Editing a minibinder against a mycobacterial Sushi domain-containing protein

The target, a Sushi domain-containing protein from Mycobacteriaceae: MLAETYGVRHFGTPSGNIFCTIDNEWPKPSVRCDLNKATFTPPPRPTRDCYGVWGRSVTMTIGENPAFRCISDSAGGENLFVLKYGDDTKVGPFQCSSRNDGITCVDTTSSRGFRLAQQSYEFLH

The starting binder, 93 residues long: MRRKRIRVYVRLEVGYHIHVIPLRVSEDDDIDEIIEEIRRRVEEVAKKFPVYKKAIPYLKESDLREFLERVVKRARKSRSDIESYGFRISRGR

Predicted starting complex, target first:
């Protein structure tokens, strides 16, 4: 049981291509993963305007579906640890798993989630 | 060393736009001064990326103060030298 803990967890994949943050904080838990490199075609933007970078960042807030975001910041945080292939990390309702086919993050209360890799992405429902 | 290093990540959201502002805070810092620094940093981002001006009205000082008071209290009790916390300022749509 991890529901009562505030906290932000930063981690990356062994290749250094994907950086994730699980945020079990105000007002609702969320997870964000950013890619340095991607060869997949991202979905079309919801609107024509993006004042940043599209197609390299996915966010999921508790109770909602995952979505690509337009980001204007830099990825990565201090004390980033590497989540080794085969390992999992969980903060509050979100669990992320590092595997050879990318990083998979799931809302454990709903089975919604996403998988990100250089070559592909998948939204889990 | 008795001082805790606190990392605060202020997340600005307007629709599908996201920008995260990292701040370093000490457990001994004046909360009023931290709030003013957050306001300055938020205004700085909104100057560079005007879309985030729409999120500024959702920065409720009372929520931020409550958050910071809890953060400092939890950091003082933690065995870790560094603690990380997030605060979201969001205009959903």

The site had two main parts. The binder's second strand made backbone hydrogen bonds with the target's stretch from Cys70 to Asp73, while its third strand and third helix lay against the target's Val8 and a loop bearing Trp26. All structures and binding outcomes described here were predicted, not measured. Each step edited the best design so far, called the parent, and edited positions always belong to the binder.

Step 1 put glutamate in place of Tyr85 and phenylalanine in place of Arg88, both in the third strand. Versus the parent, the variant was predicted to be the stronger binder. Tyr85 had rested on the target's Tyr6, whereas Glu85 lay against Val8 and hydrogen-bonded to His10. Position 88 exchanged a hydrogen bond to the target's Lys28 backbone for contact with Trp26, a natural partner for an aromatic ring. The binder's Arg74 also gained a salt bridge to the target's Glu25. Neither edit could be credited alone, and both were carried forward.

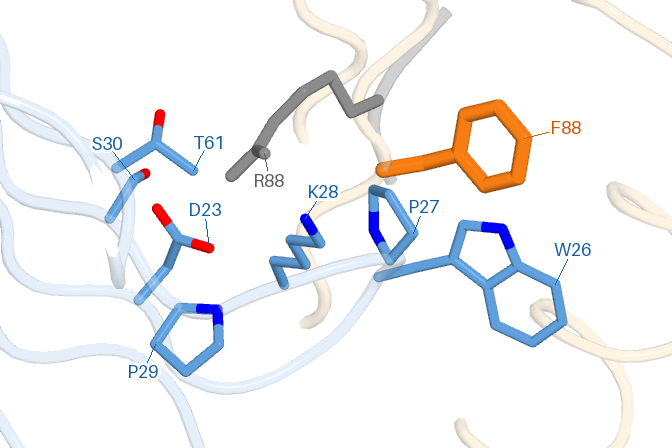
Phenylalanine in place of Arg88 near the target's Trp26 and Lys28, with the old side chain gray, the new one orange and target residues blue. These views use one predicted model apiece and draw its polar contacts as dashes; the text follows the consensus of the predictions, so the two can differ.

Step 2 put tyrosine in place of Arg91, in the same strand. The edit seemed inconsequential for predicted binding. Arg91 had formed a salt bridge with the target's Glu64 but also sat near the like charge of Arg69, and tyrosine found no lasting partner. Losing an attraction and a repulsion together may have evened out. The parent was kept.

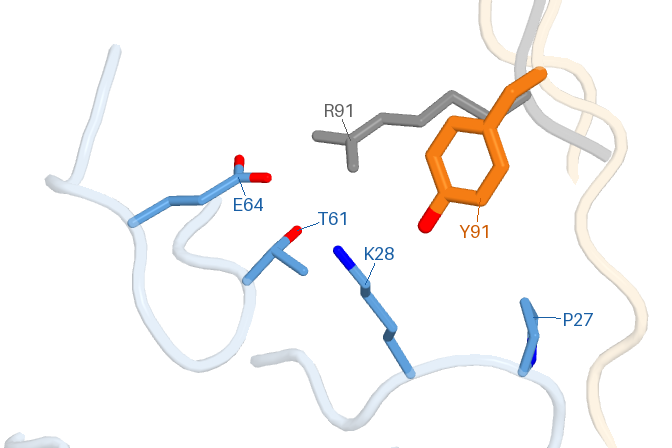
Tyrosine in place of Arg91, with the target's Lys28 and Glu64.

Step 3 put tyrosine in place of Phe87, also in the third strand. The modelled bond with the target was about as strong as the parent's. The ring still lay against the target's Val8 and Asp23, now reaching Thr21 too, and the backbone bonds to Glu25 and Trp26 survived. The added hydroxyl made no hydrogen bond, and the edit was dropped.

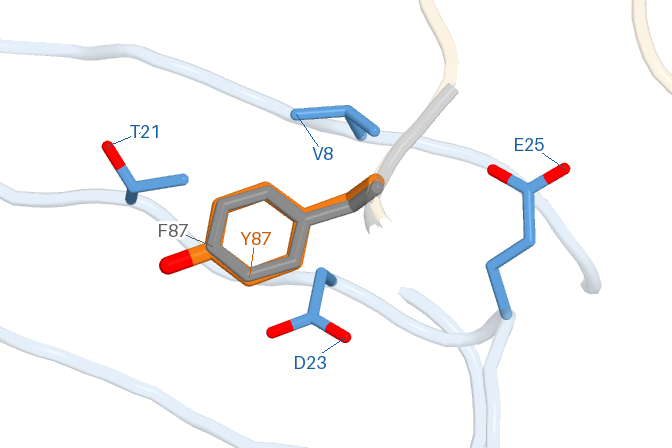
Tyrosine in place of Phe87, beside the target's Val8, Thr21 and Asp23.

Step 4 put phenylalanine in place of Ile18, in the second strand, and tryptophan in place of Phe87. The variant was predicted to be a far weaker binder than the parent and was discarded. It could not be placed on the target reliably, so there were no new contacts to interpret. Ile18 had fitted against the target's Thr59 and Arg69 while its backbone paired with Cys70 and Ser72. Both edits added bulk where binder and target backbones met, and either could have crowded the interface.

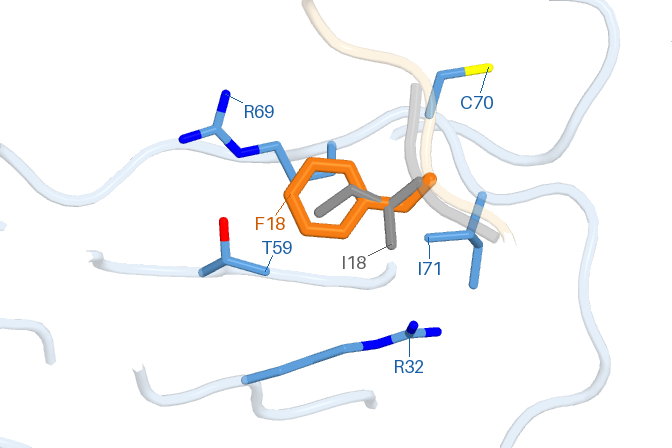
Phenylalanine in place of Ile18, with the target's Thr59, Arg69 and Cys70.

Step 5 put tryptophan in place of Tyr52, in the second helix, and aspartate in place of Glu85. The pair appeared unfavorable to predicted binding. Trp52 preserved the hydrogen bond to the target's Ser72, but Asp85, one carbon shorter than glutamate, lost the bond to His10 and only grazed Val8 and Glu25. Several binder contacts with the target's Glu25 and Trp26 also disappeared. The cost could not be assigned to either edit, and neither was kept.

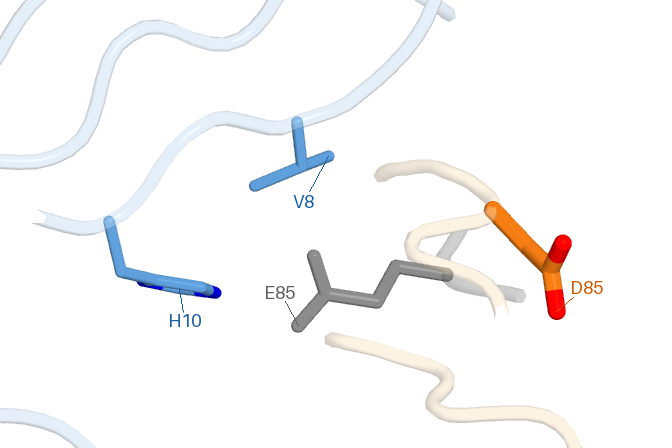
Aspartate in place of Glu85, near the target's Val8 and His10.

Step 6 put leucine in place of His19, in the second strand, and tyrosine in place of Arg91. The computed bond with the target was far weaker than the parent's. His19 had hydrogen-bonded to both the side chain and the backbone of the target's Ser72 and had touched Asp73. Leucine, with no polar atoms in its side chain, merely rested on Ser72. Tyr91 again had no partner, but it had been harmless alone, so the loss of histidine was the likely cause. The parent stood.

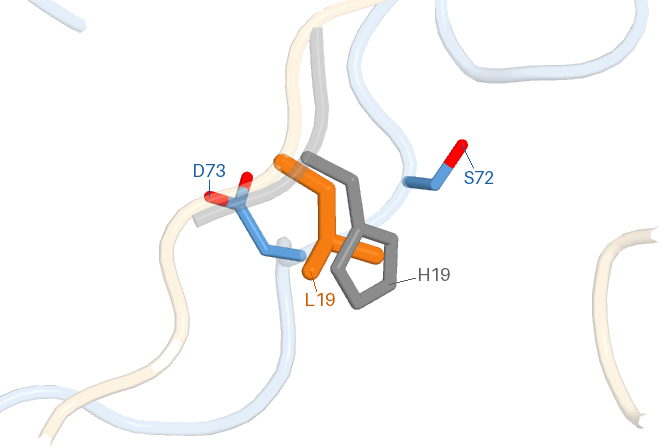
Leucine in place of His19, beside the target's Ser72 and Asp73.

Step 7 put leucine in place of both Ile18 and Phe87. Versus the parent, this variant was expected to bind about equally well. Leu18 kept the backbone pairing and the contact with the target's Arg69, while trading Thr59 for Arg32 and Ile71. Leu87 still touched the target's Asp23 but lost Val8 and the backbone bond to Trp26. A medium aliphatic side chain was apparently tolerated at both positions, though neither edit was adopted.

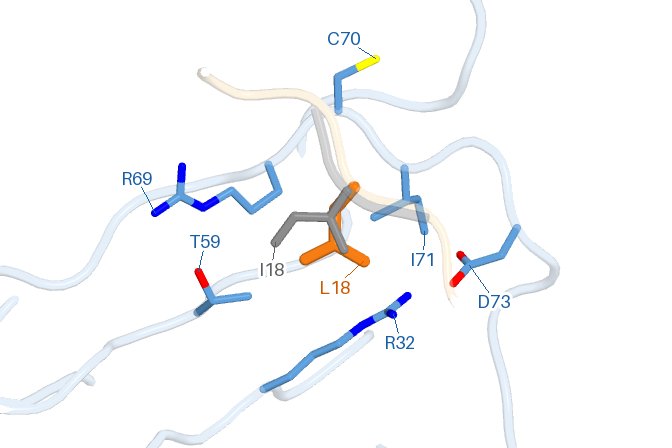
Leucine in place of Ile18, among the target's Arg32, Thr59, Arg69 and Ile71.

Step 8 put asparagine in place of Phe67, in the third helix. This seemed to matter little for predicted binding. Phenylalanine had lain against the target's Glu25 and Trp26, and the smaller asparagine reached only Trp26. Meanwhile, the binder's Phe49 and Val51 gained contact with the target's Tyr51. Either these compensated or the ring had been contributing little. Phe67 stayed.

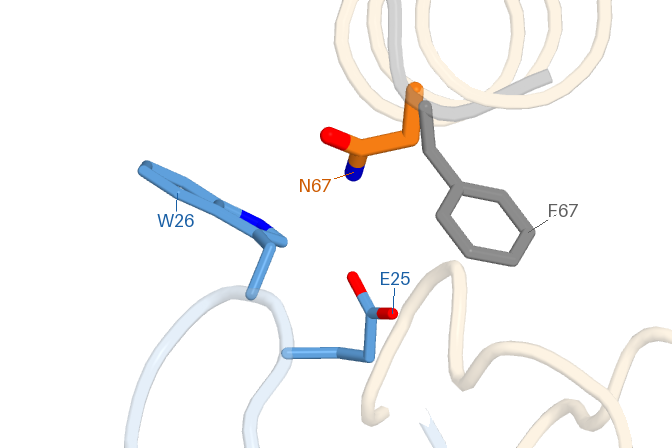
Asparagine in place of Phe67, next to the target's Glu25 and Trp26.

Step 9 put arginine in place of Phe87. In the model, the bond with the target was about as strong as before. Arginine gave up the contact with the target's Val8 but formed a salt bridge with Asp23 and hydrogen bonds to Ser30 and the backbone of Trp26 and Lys28. Elsewhere, the binder's Glu13 lost its salt bridge to the target's Arg69. Polar groups must shed water to pair, which may explain why the new bonds brought no net gain. The edit was set aside.

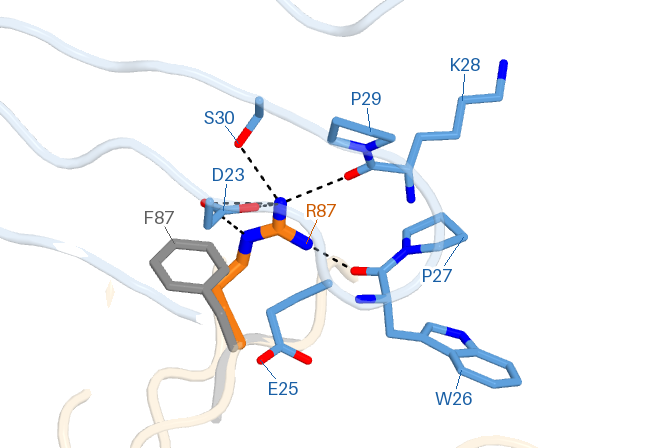
Arginine in place of Phe87, with the target's Asp23, Trp26, Lys28 and Ser30.

Step 10 put tryptophan in place of Arg11, in the first strand, and lysine in place of Glu66, in the third helix. The variant was predicted to bind far more weakly than the parent. Arg11 had only brushed the target's Ser30, Thr59 and Thr61, whereas Trp11 pressed against Arg32. Lys66 lost the contact that glutamate had made with the target's Trp26. The whole binder shifted, and its His17, Ile18 and Asp63 each lost a contact. Either the bulky ring or the reversed charge might have displaced it, and both were discarded.

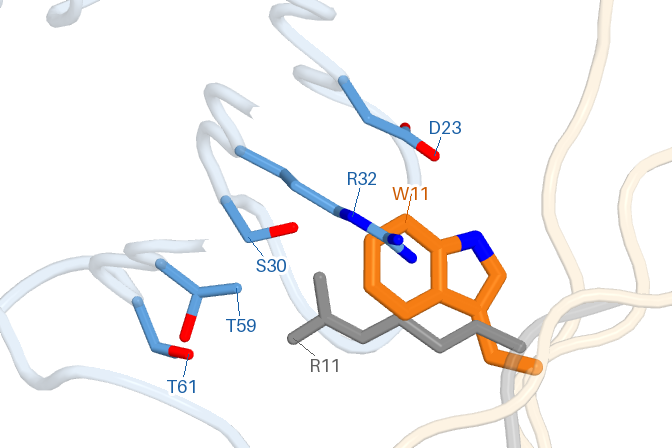
Tryptophan in place of Arg11, near the target's Ser30, Arg32 and Thr59.

Step 11 put serine in place of Glu85 and arginine in place of Phe88. Together they appeared inconsequential for predicted binding. Ser85 left the target's Val8 and His10 for Glu25. Arg88 replaced the aromatic contact with a backbone bond to the target's Trp26, a contact with Pro27 and a hydrogen bond to Thr61. This strand evidently had more than one workable arrangement, and the parent's was retained.

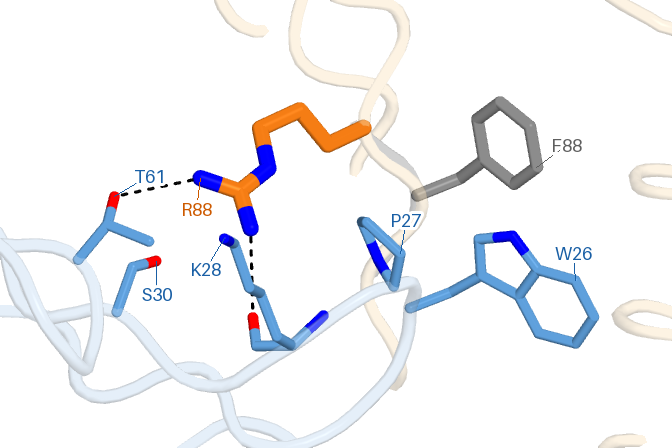
Arginine in place of Phe88, with the target's Trp26, Pro27 and Thr61.

Step 12 put valine in place of His17, in the second strand, and tyrosine in place of Asp63, in the third helix. The modelled bond with the target was about as strong as the parent's. His17 had hydrogen-bonded to the target's Asp49 backbone and touched Cys70, while valine simply leaned on Asp49. Tyr63 met the target's Trp26, as aspartate had. This histidine thus seemed more replaceable than His19, but neither edit was kept.

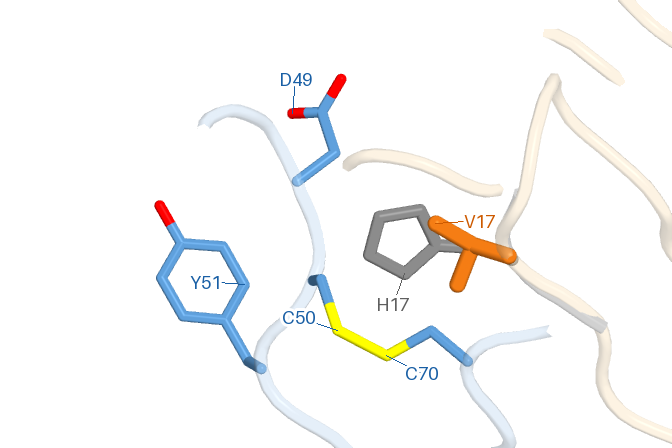
Valine in place of His17, near the target's Asp49 and Cys70.

Step 13 put aspartate in place of Glu27, in a loop, and threonine in place of Ile89, in the third strand. Versus the parent, the variant was predicted to be the stronger binder. Neither acid at position 27 made sustained contact with the target. Thr89 kept the backbone bond to the target's Trp26 but lost isoleucine's contact with Pro27, and the binder's Arg11 gained a salt bridge to the target's Asp23. That bridge may have helped, but the contacts did not reveal which edit brought it about. Both were carried forward.

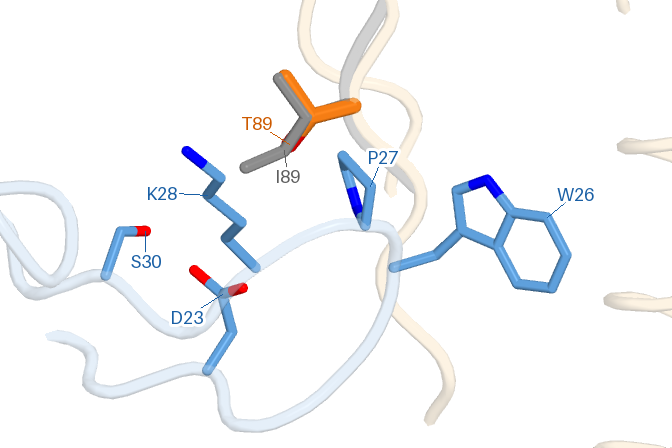
Threonine in place of Ile89, with the target's Asp23, Trp26 and Pro27.

Step 14 put tyrosine in place of Phe67. The edit appeared favorable to predicted binding and entered the parent. Tyrosine kept the ring's contacts with the target's Glu25 and Trp26 and added a hydrogen bond to Glu25, although the binder's Phe87 lost its backbone bond to that residue. A hydroxyl is a good donor to a carboxylate, and this pairing probably explained the gain. The shorter asparagine had made no such bond, so reach seemed to matter as well as polarity.

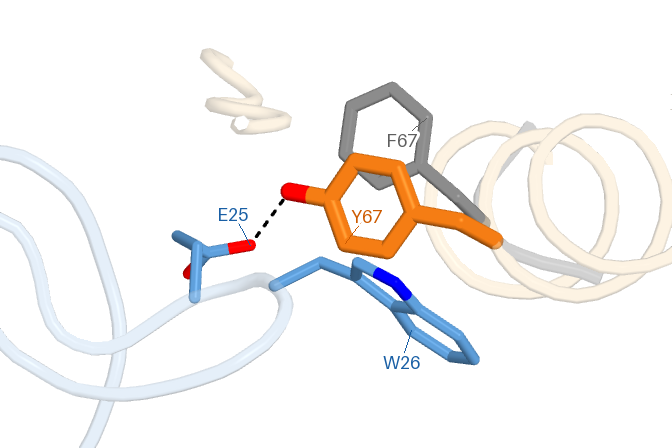
Tyrosine in place of Phe67, beside the target's Glu25 and Trp26.

Step 15 put phenylalanine in place of Tyr67 and serine in place of Glu85. The computed bond with the target was weaker than the parent's. Phe67 touched the target's Trp26 but no longer engaged Glu25, and Ser85 touched Val8 without bonding to His10. The result agreed with a useful role for the tyrosine hydroxyl, though serine may have shared the cost. Both edits were rejected.

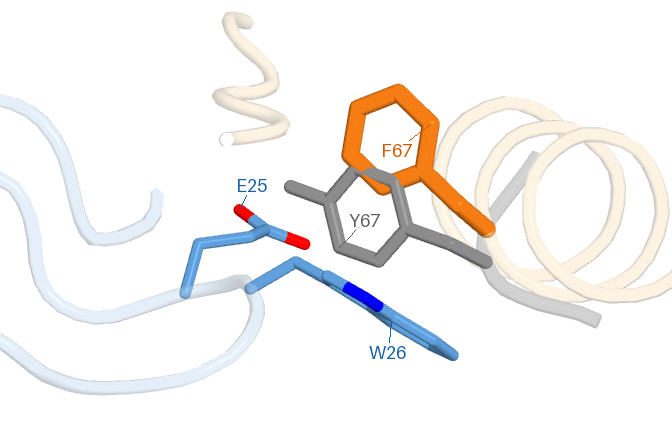
Phenylalanine in place of Tyr67, with the target's Glu25 and Trp26.

Step 16 put tryptophan in place of Tyr16, in the loop before the second strand. The variant was expected to bind about as well as the parent. Tryptophan preserved the backbone bond to the target's Cys70 and the contact with Pro46, but lost Trp54. The larger ring found no new partner, and Tyr16 remained.

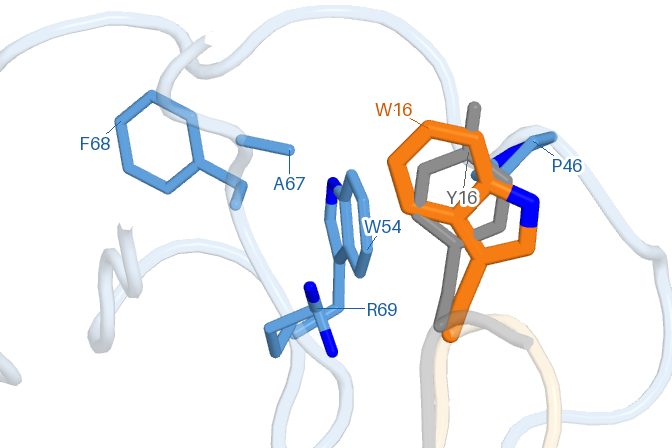
Tryptophan in place of Tyr16, near the target's Pro46 and Trp54.

Step 17 put leucine in place of Ile18, this time alone. It seemed to make little difference to predicted binding. Leucine again traded the target's Thr59 for Arg32 and Ile71, while keeping Arg69 and the backbone bonds to Cys70 and Ser72. Either isomer apparently filled this space adequately, and the parent was unchanged.

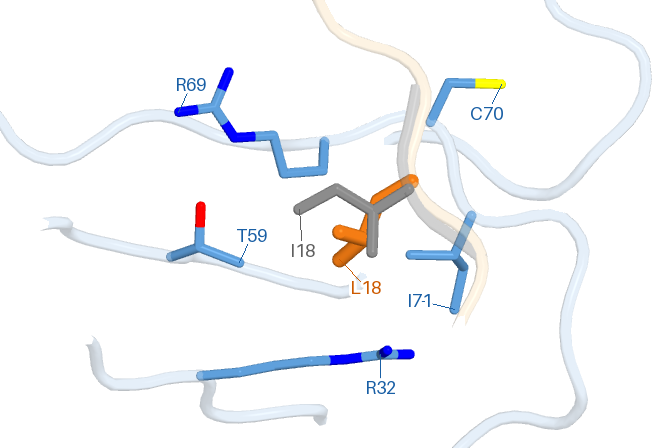
Leucine in place of Ile18, with the target's Arg32, Thr59, Arg69 and Ile71.

The best design overall was the one made in step 14: MRRKRIRVYVRLEVGYHIHVIPLRVSDDDDIDEIIEEIRRRVEEVAKKFPVYKKAIPYLKESDLREYLERVVKRARKSRSDIESEGFFTSRGR

It differed from the start by Asp27, Tyr67, Glu85, Phe88 and Thr89. It was predicted to bind far better than the starting design, with a confidently modelled interface.

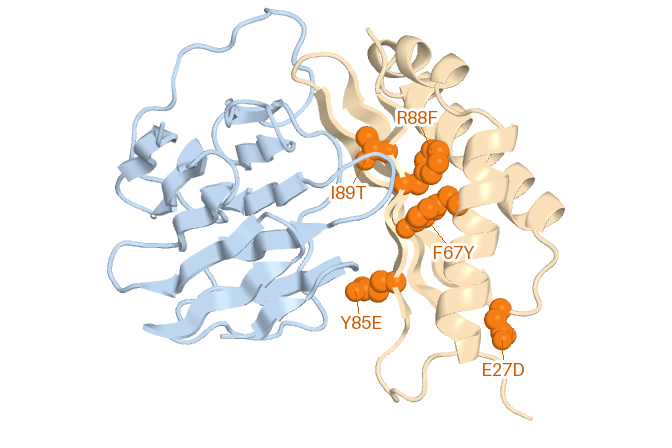
The final complex, with the target pale blue, the binder pale orange and side chains that differ from the start shown as orange spheres.

The predictions favored a binder that held both parts of the site. Along the target's Cys70 to Asp73, they favored backbone pairing through binder positions 16, 18 and 20, with an aromatic ring at 16, isoleucine or leucine at 18, and histidine at 19 to hydrogen-bond with Ser72. At the target's Glu25 and Trp26, they favored tyrosine at 67, offering both a ring and a hydroxyl. The best design also paired its Arg11 and Arg74 with the target's Asp23 and Glu25, its Glu85 with His10, and its Phe88 and Thr89 with Trp26, though none of these was tested alone. Positions 87 and 91 tolerated quite different side chains.

The predictions argued against a nonpolar side chain at 19, and against three combinations whose members were never separated: larger aromatics at both 18 and 87, tryptophan at 11 with lysine at 66, and tryptophan at 52 with aspartate at 85.